Engineer: The target is the cyclin-dependent kinases regulatory subunit, with this sequence: MSGRPEVNYSDKYYDSEFEYRHVIITPEMIKMLPKDETHLTGEPRPLLSEFQWRSMGVQQSRGWEHYLWHKPSPEVLLFRRPINYQQMIDAQQAAQAQIVAPMQ

The starting design is this 82-residue minibinder: MSERENAEYYATFLIFMRKAIKYAREIGNDDLVRYLLEMKRKAKEAYERKDYEKLDRLVKELRDNLKHIRKLRKLFRKYFGL

This is the structural model for those sequences.
């Protein structure tokens, strides 16, 4: 029954600006990653967009960004989110709700 | 090291520890499992206090104590370049 590869989500860890999490993806998901062509192009390996990592099957709440490749472990995606993320979303929603009617 | 570099270092440590604990359990070495879990706890406390020098010392201590175990020596080299 067990033994099937599964996506593993780490506990969160923090610094002064961000909360962090890493996700260990399956071998099948590794095959979906962009190639590292830095040695050919001189450009940094592109990070995954939210659409890309959600499309691959990573399931987590909003606000997470793929921010760094973990070079020793191709199966590991490093994520972070602003530590005040919910406060930022609340402030953005309050600003959008304050629509001033035109004075004519 | 910047806070971003220290967060990456801590992520590397956590990934290493996951694999090391899995191996220790697979071979049935309960003393090693307990040791690894205690080192993980100490590293977590050091990271949370931003005591990055202690975190680095804990990793080096772990390497020195476990280098006689071939599997773990290989994991250290892979993740920490040691």

Analyst: All structures and binding changes discussed here are computed predictions, not laboratory measurements.

Engineer: What happens with A11F, in the binder's first helix?

Analyst: Predicted affinity decreases sharply. The original alanine rests against target Y13, while with phenylalanine the binder cannot be placed reliably at all. The likely explanation is that the helix lies too close to the target here to admit a ring.

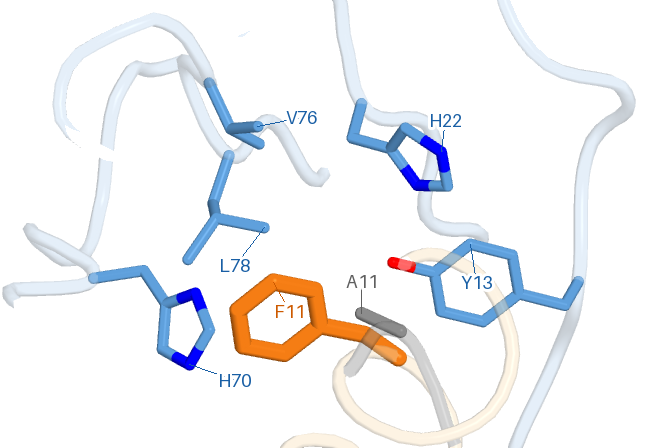
A11F is shown with the old side chain gray, the new one orange, and target residues Y13, H22, H70, V76 and L78 blue. Only one of the repeated predictions is pictured each time, with dashes for its possible hydrogen bonds; only those that persist from model to model count as bonds in the text.

Engineer: How about Y47N/Y79D, in the second and fourth helices?

Analyst: Predicted binding is essentially unchanged, so the starting design remains the running best. Binder Y47 lies against target Y14 and hydrogen-bonds to its backbone, while Y79 covers target H70 and P72 and bonds to S73. Both shorter replacements only graze the target. New hydrogen bonds, from binder K19 to target S73 and from binder K78 to the backbone of target P72, may compensate, although K19 loses its salt bridge to target E75.

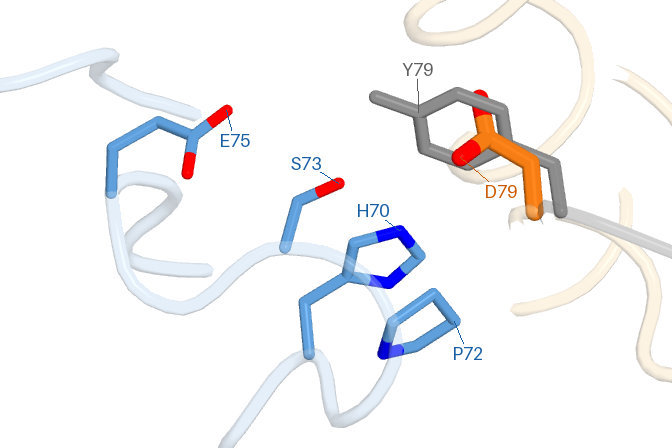
Y79D is shown with target H70, P72, S73 and E75.

Engineer: What does I15R do, back in the first helix?

Analyst: The modelled interaction gets far weaker. Isoleucine nestles among target H22, H70 and V76, and arginine leaves no dependable binding arrangement. A long, charged side chain probably cannot shed its water and fit into a spot suited to a compact hydrocarbon.

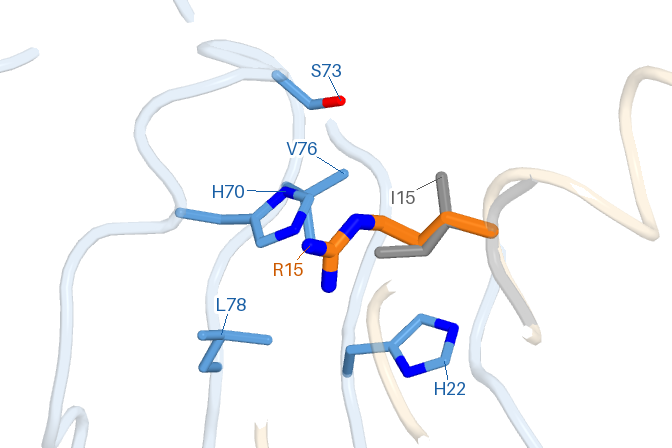
The I15R variant is overlaid on the earlier design's pose, with target H22, H70, S73, V76 and L78.

Engineer: And Y10R/Y47E together?

Analyst: Predicted binding is weaker. Arginine keeps the tyrosine's contact with target Y13 and adds a hydrogen bond to the backbone of target Y14. Glutamate at 47 hardly reaches that loop, and binder E3 loses its bond to the backbone of target S16. This variant alone cannot tell us which replacement is responsible.

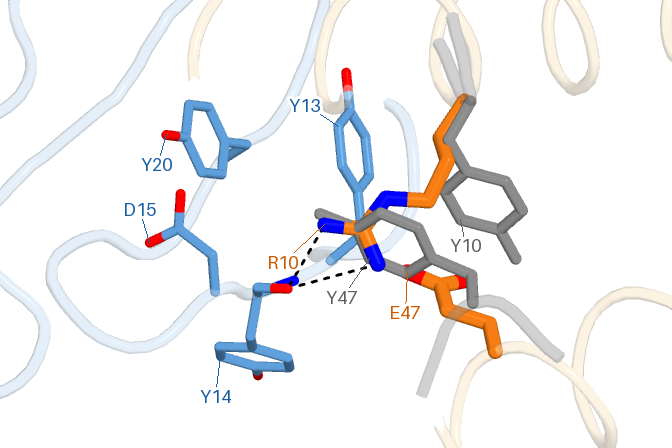
Y10R/Y47E is shown beside target Y13, Y14, D15 and Y20.

Engineer: What about Y47R by itself?

Analyst: It is predicted to diminish binding. Arginine preserves the hydrogen bond to the backbone of target Y14 but not the ring's broader contact, and binder A11 no longer rests on target Y13. The hydrogen bond alone seems insufficient, though the tolerated Y47N/Y79D pair shows that a ring is not always required.

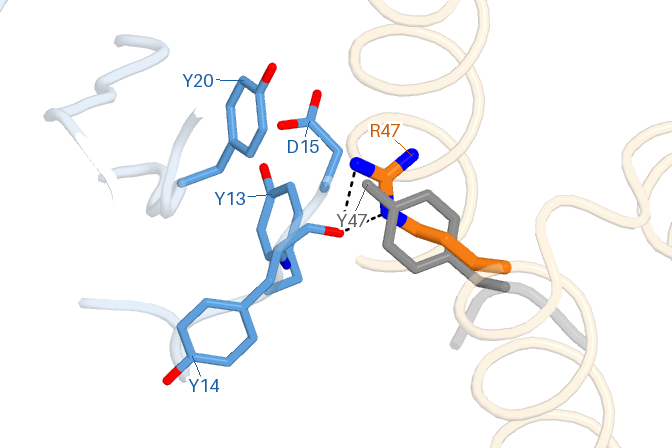
Y47R is shown with target Y13, Y14, D15 and Y20.

Engineer: How does E3P/Y10G fare?

Analyst: Predicted affinity decreases steeply, and the binder's placement becomes uncertain. In the running best, E3 touches target D15 and hydrogen-bonds to both the side chain and backbone of target S16, while Y10 leans on target Y13. The replacements remove both side chains, and proline and glycine can also unsettle a helix. Either or both could be the cause.

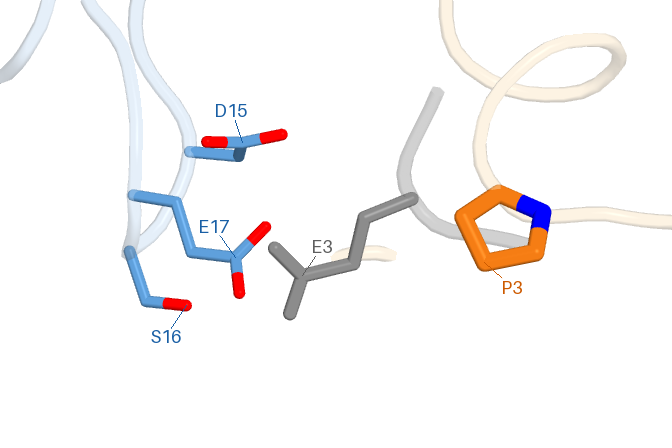
E3P is shown with target D15, S16 and E17.

Engineer: What comes of R4A, near the start of that helix?

Analyst: The modelled interaction stays about as strong, so the replacement is not kept. Alanine removes a positive charge close to target R80 but makes little contact itself. Elsewhere, binder T12 and Y47 gain contact with target H70 and Y13 respectively, while binder Y79 loses its bond to target S73. The apparent repulsion may cost little because solvent screens it.

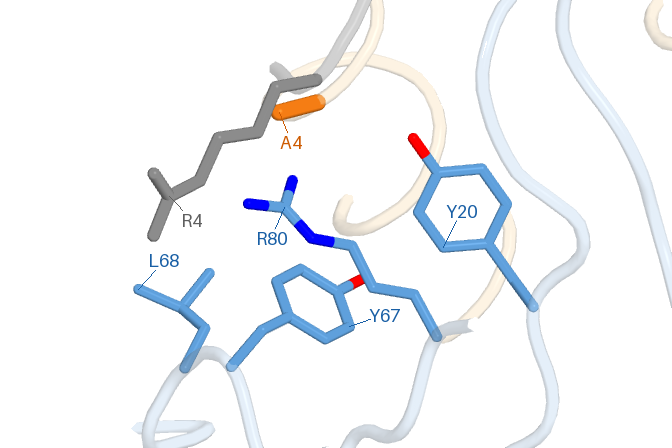
R4A is shown with target Y20, Y67, L68 and R80.

Engineer: Next is K19Y/D31E, in the first and second helices.

Analyst: Predicted affinity increases, and this variant becomes the running best. Tyrosine trades the lysine's salt bridge with target E75 for a hydrogen bond to the same residue. Binder position 31 has no consistent target contact before or after. A more rigid hydrogen-bond donor may suit E75, but the two replacements arrive together, so neither can take the credit.

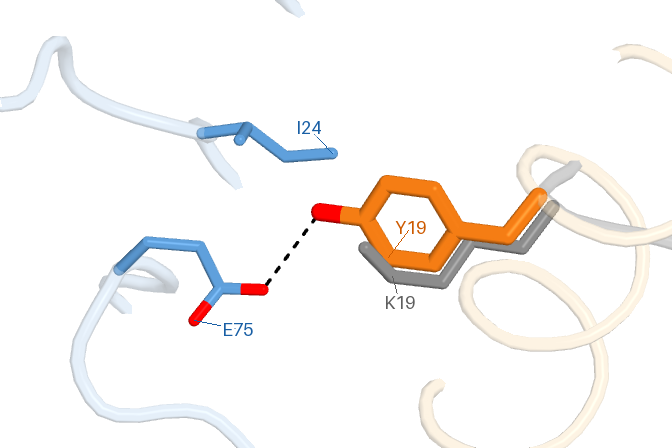
K19Y is shown with target I24 and E75.

Engineer: With those two carried forward, what does L14F do?

Analyst: Predicted binding is much weaker. The binder's leucine touches both target Y13 and H22, whereas phenylalanine keeps only H22. Both side chains are hydrophobic, so shape is the likely issue: a branched chain can fit between the two rings in a way a flat one apparently cannot.

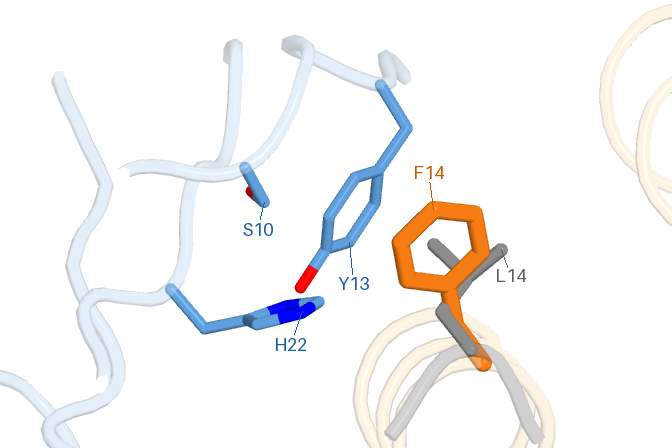
L14F is shown with target S10, Y13 and H22.

Engineer: And Y47E on its own?

Analyst: The modelled interaction gets weaker. Glutamate gives up the tyrosine's packing and backbone bond with target Y14. Binder K50 picks up a bond to that backbone, but binder E3 again loses its bond to the backbone of target S16. So Y47E is costly even without Y10R. Since arginine also does poorly, a long, charged side chain seems a bad substitute for this ring.

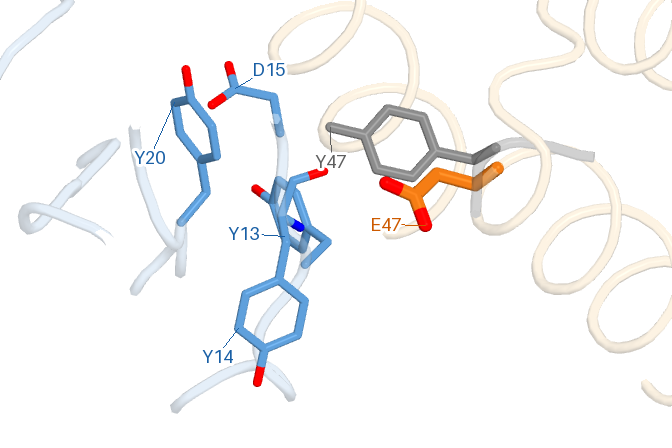
Y47E is shown with target Y13, Y14, D15 and Y20.

Engineer: What about R4F/K50Q, with the second replacement in a binder loop?

Analyst: Predicted affinity holds roughly level, and the running best stays. Phenylalanine removes the charge near target R80 and settles against target Y67 and L68. Position 50 only brushes the target, at S16 before and D15 after. Together with R4A, this suggests that position 4 is permissive, and that an added hydrophobic contact need not bring a gain.

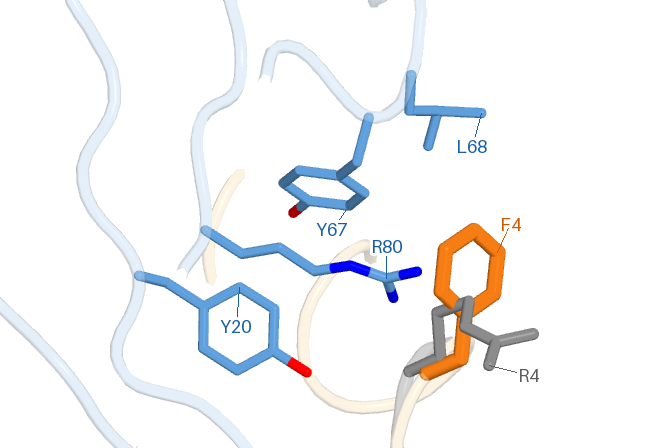
R4F is shown with target Y20, Y67, L68 and R80.

Engineer: How does T12S, in the first helix, turn out?

Analyst: It is predicted to diminish binding. Serine keeps the hydrogen bond to target H70 but loses the packing that threonine has against it in the running best. The missing methyl group probably supplies that contact, and may also hold the hydroxyl in position.

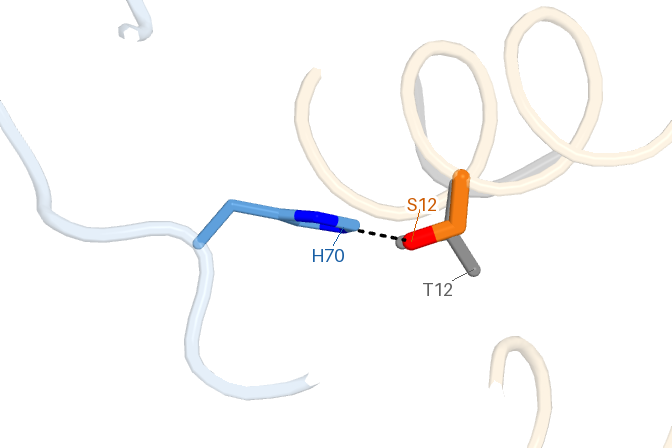
T12S is shown with target H70.

Engineer: And A11V, next door?

Analyst: Predicted binding is far weaker. In place of alanine's contact with target Y13, there is no trustworthy docked arrangement. Valine adds only two carbons yet behaves like phenylalanine, which supports the inference that there is very little spare room here.

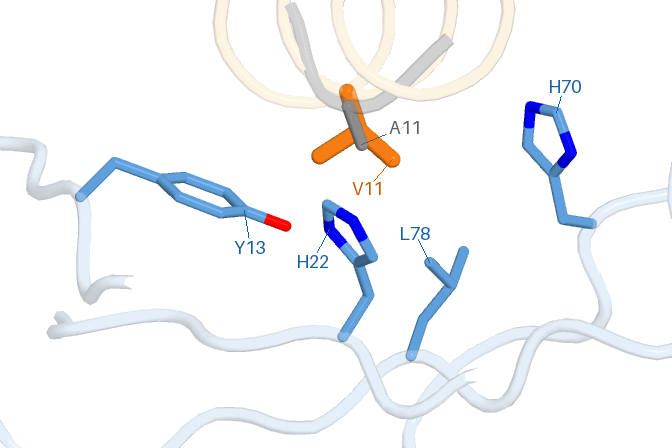
A11V is shown with target Y13, H22, H70 and L78.

Engineer: What does N29D do, in the loop after the binder's first helix?

Analyst: The modelled interaction gets stronger, so N29D joins K19Y/D31E in the running best. Neither asparagine nor aspartate makes steady contact with the target, and the contacts do not explain the gain. An effect on the loop's shape or the binder's overall charge is possible, but speculative.

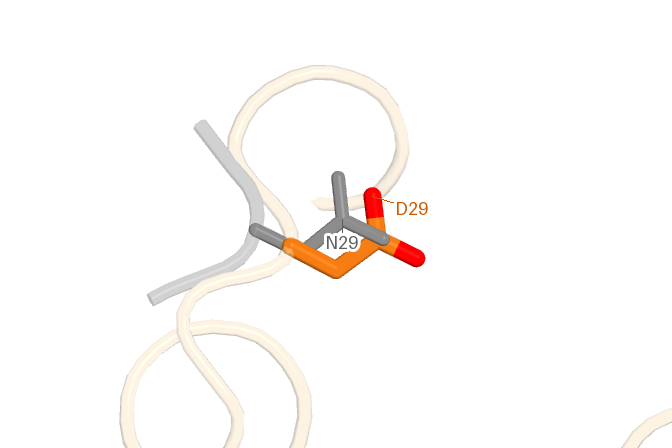
N29D is shown with no target residue near enough to be drawn.

Engineer: How about R18Y/Y47W, in the first and second helices?

Analyst: Predicted binding is much the same, and neither replacement is kept. Tyrosine at 18 retains arginine's packing against target N8 and I24 but drops the hydrogen bond to N8. Tryptophan at 47 keeps the backbone bond to target Y14 and spreads across target Y13, Y14 and D15. Both may be tolerated, or a gain at one may hide a loss at the other.

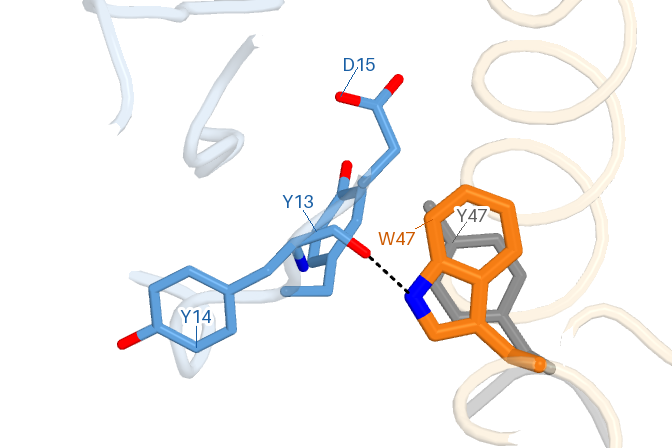
Y47W is shown with target Y13, Y14 and D15.

Engineer: What happens with Y10K?

Analyst: Predicted affinity decreases greatly. Lysine still touches target Y13, but binder R18 loses contact with target I24, and binder Y47 no longer lies against target Y14. Binder Y79 gains a contact with target S73. The tyrosine ring may help seat the whole binder in a way a flexible chain cannot, which fits the losses in the paired variants containing Y10R and Y10G.

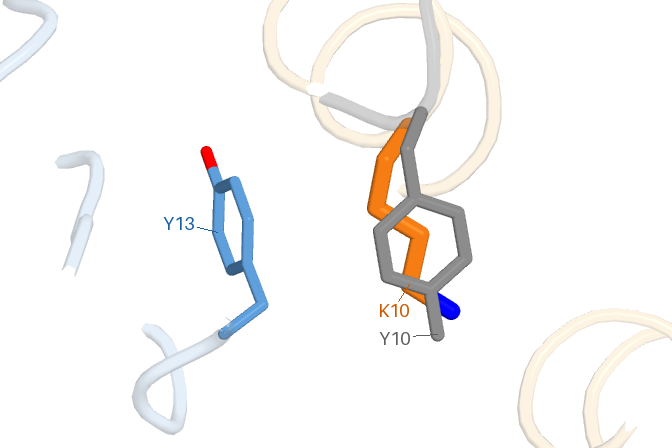
Y10K is shown with target Y13.

Engineer: And R18H?

Analyst: This replacement is predicted to boost binding, and it enters the running best. Histidine keeps the packing against target N8 and I24 while giving up arginine's hydrogen bond to N8. A compact, mostly uncharged ring may sit better beside the nonpolar I24, though the contacts do not establish why. The level result with R18Y/Y47W cautions against assuming that any ring helps.

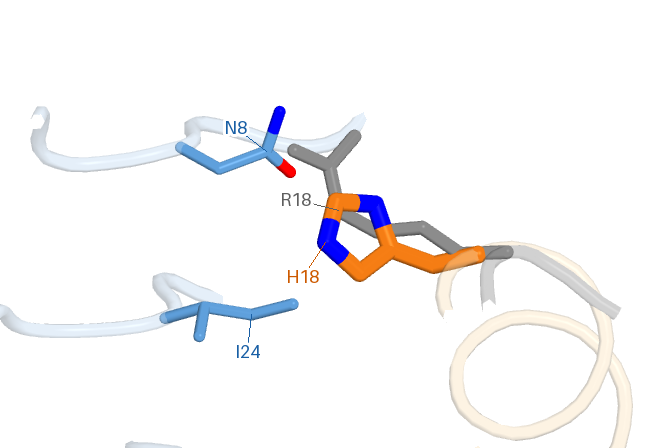
R18H is shown with target N8 and I24.

Engineer: What about E3L, at the start of the first helix?

Analyst: The modelled interaction hardly changes, so glutamate stays. Leucine loses the hydrogen bonds to target S16, removes a negative charge beside target D15, and lies against D15 and E17. Binder T12 also gains packing against target H70. These effects may offset one another, and the bonds to S16 appear dispensable.

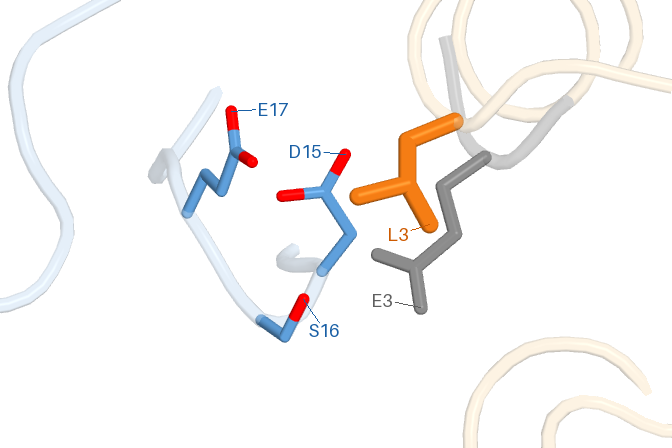
E3L is shown with target D15, S16 and E17.

Engineer: Which design is best overall?

Analyst: The one carrying R18H/K19Y/N29D/D31E, whose predicted binding is far stronger than the starting design's and whose interface is modelled with confidence. Its sequence is: MSERENAEYYATFLIFMHYAIKYAREIGDDELVRYLLEMKRKAKEAYERKDYEKLDRLVKELRDNLKHIRKLRKLFRKYFGL

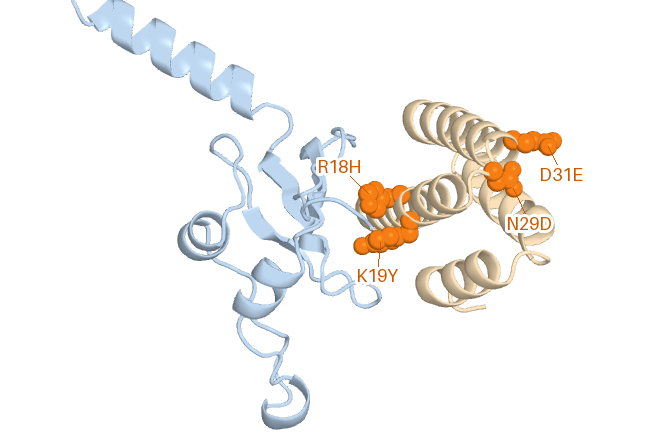
The final complex is shown with the target pale blue, the binder pale orange, and side chains that differ from the start as orange spheres.

Engineer: So what does this target want from a binder?

Analyst: The predictions favor a helix fitted closely against the target's strands and neighboring loops, with binder positions 10, 11, 12, 14 and 15 carrying the interface. They favor tyrosine at 10 and a tiny alanine at 11 against target Y13, threonine at 12 against target H70, leucine at 14 between target Y13 and H22, and isoleucine at 15 among target H22, H70 and V76.

Around that center, they favor histidine at 18 beside target N8 and I24. Tyrosine at 19 bonds to target E75, though it is supported only together with E31, and aspartate at 29 helps for reasons that remain unclear. Tyrosine at 47 suits target Y14, with tryptophan and asparagine tolerated in paired variants. Binder positions 3 and 4 accept some variety, as does 79 in the one pair that changes it.

The predictions argue against enlarging 11, trimming 12 to serine, putting phenylalanine at 14, or placing long, charged side chains at 10, 15 or 47. The E3P/Y10G combination is also one to avoid. Overall, they favor a precise fit at the center over extra contacts at the edges.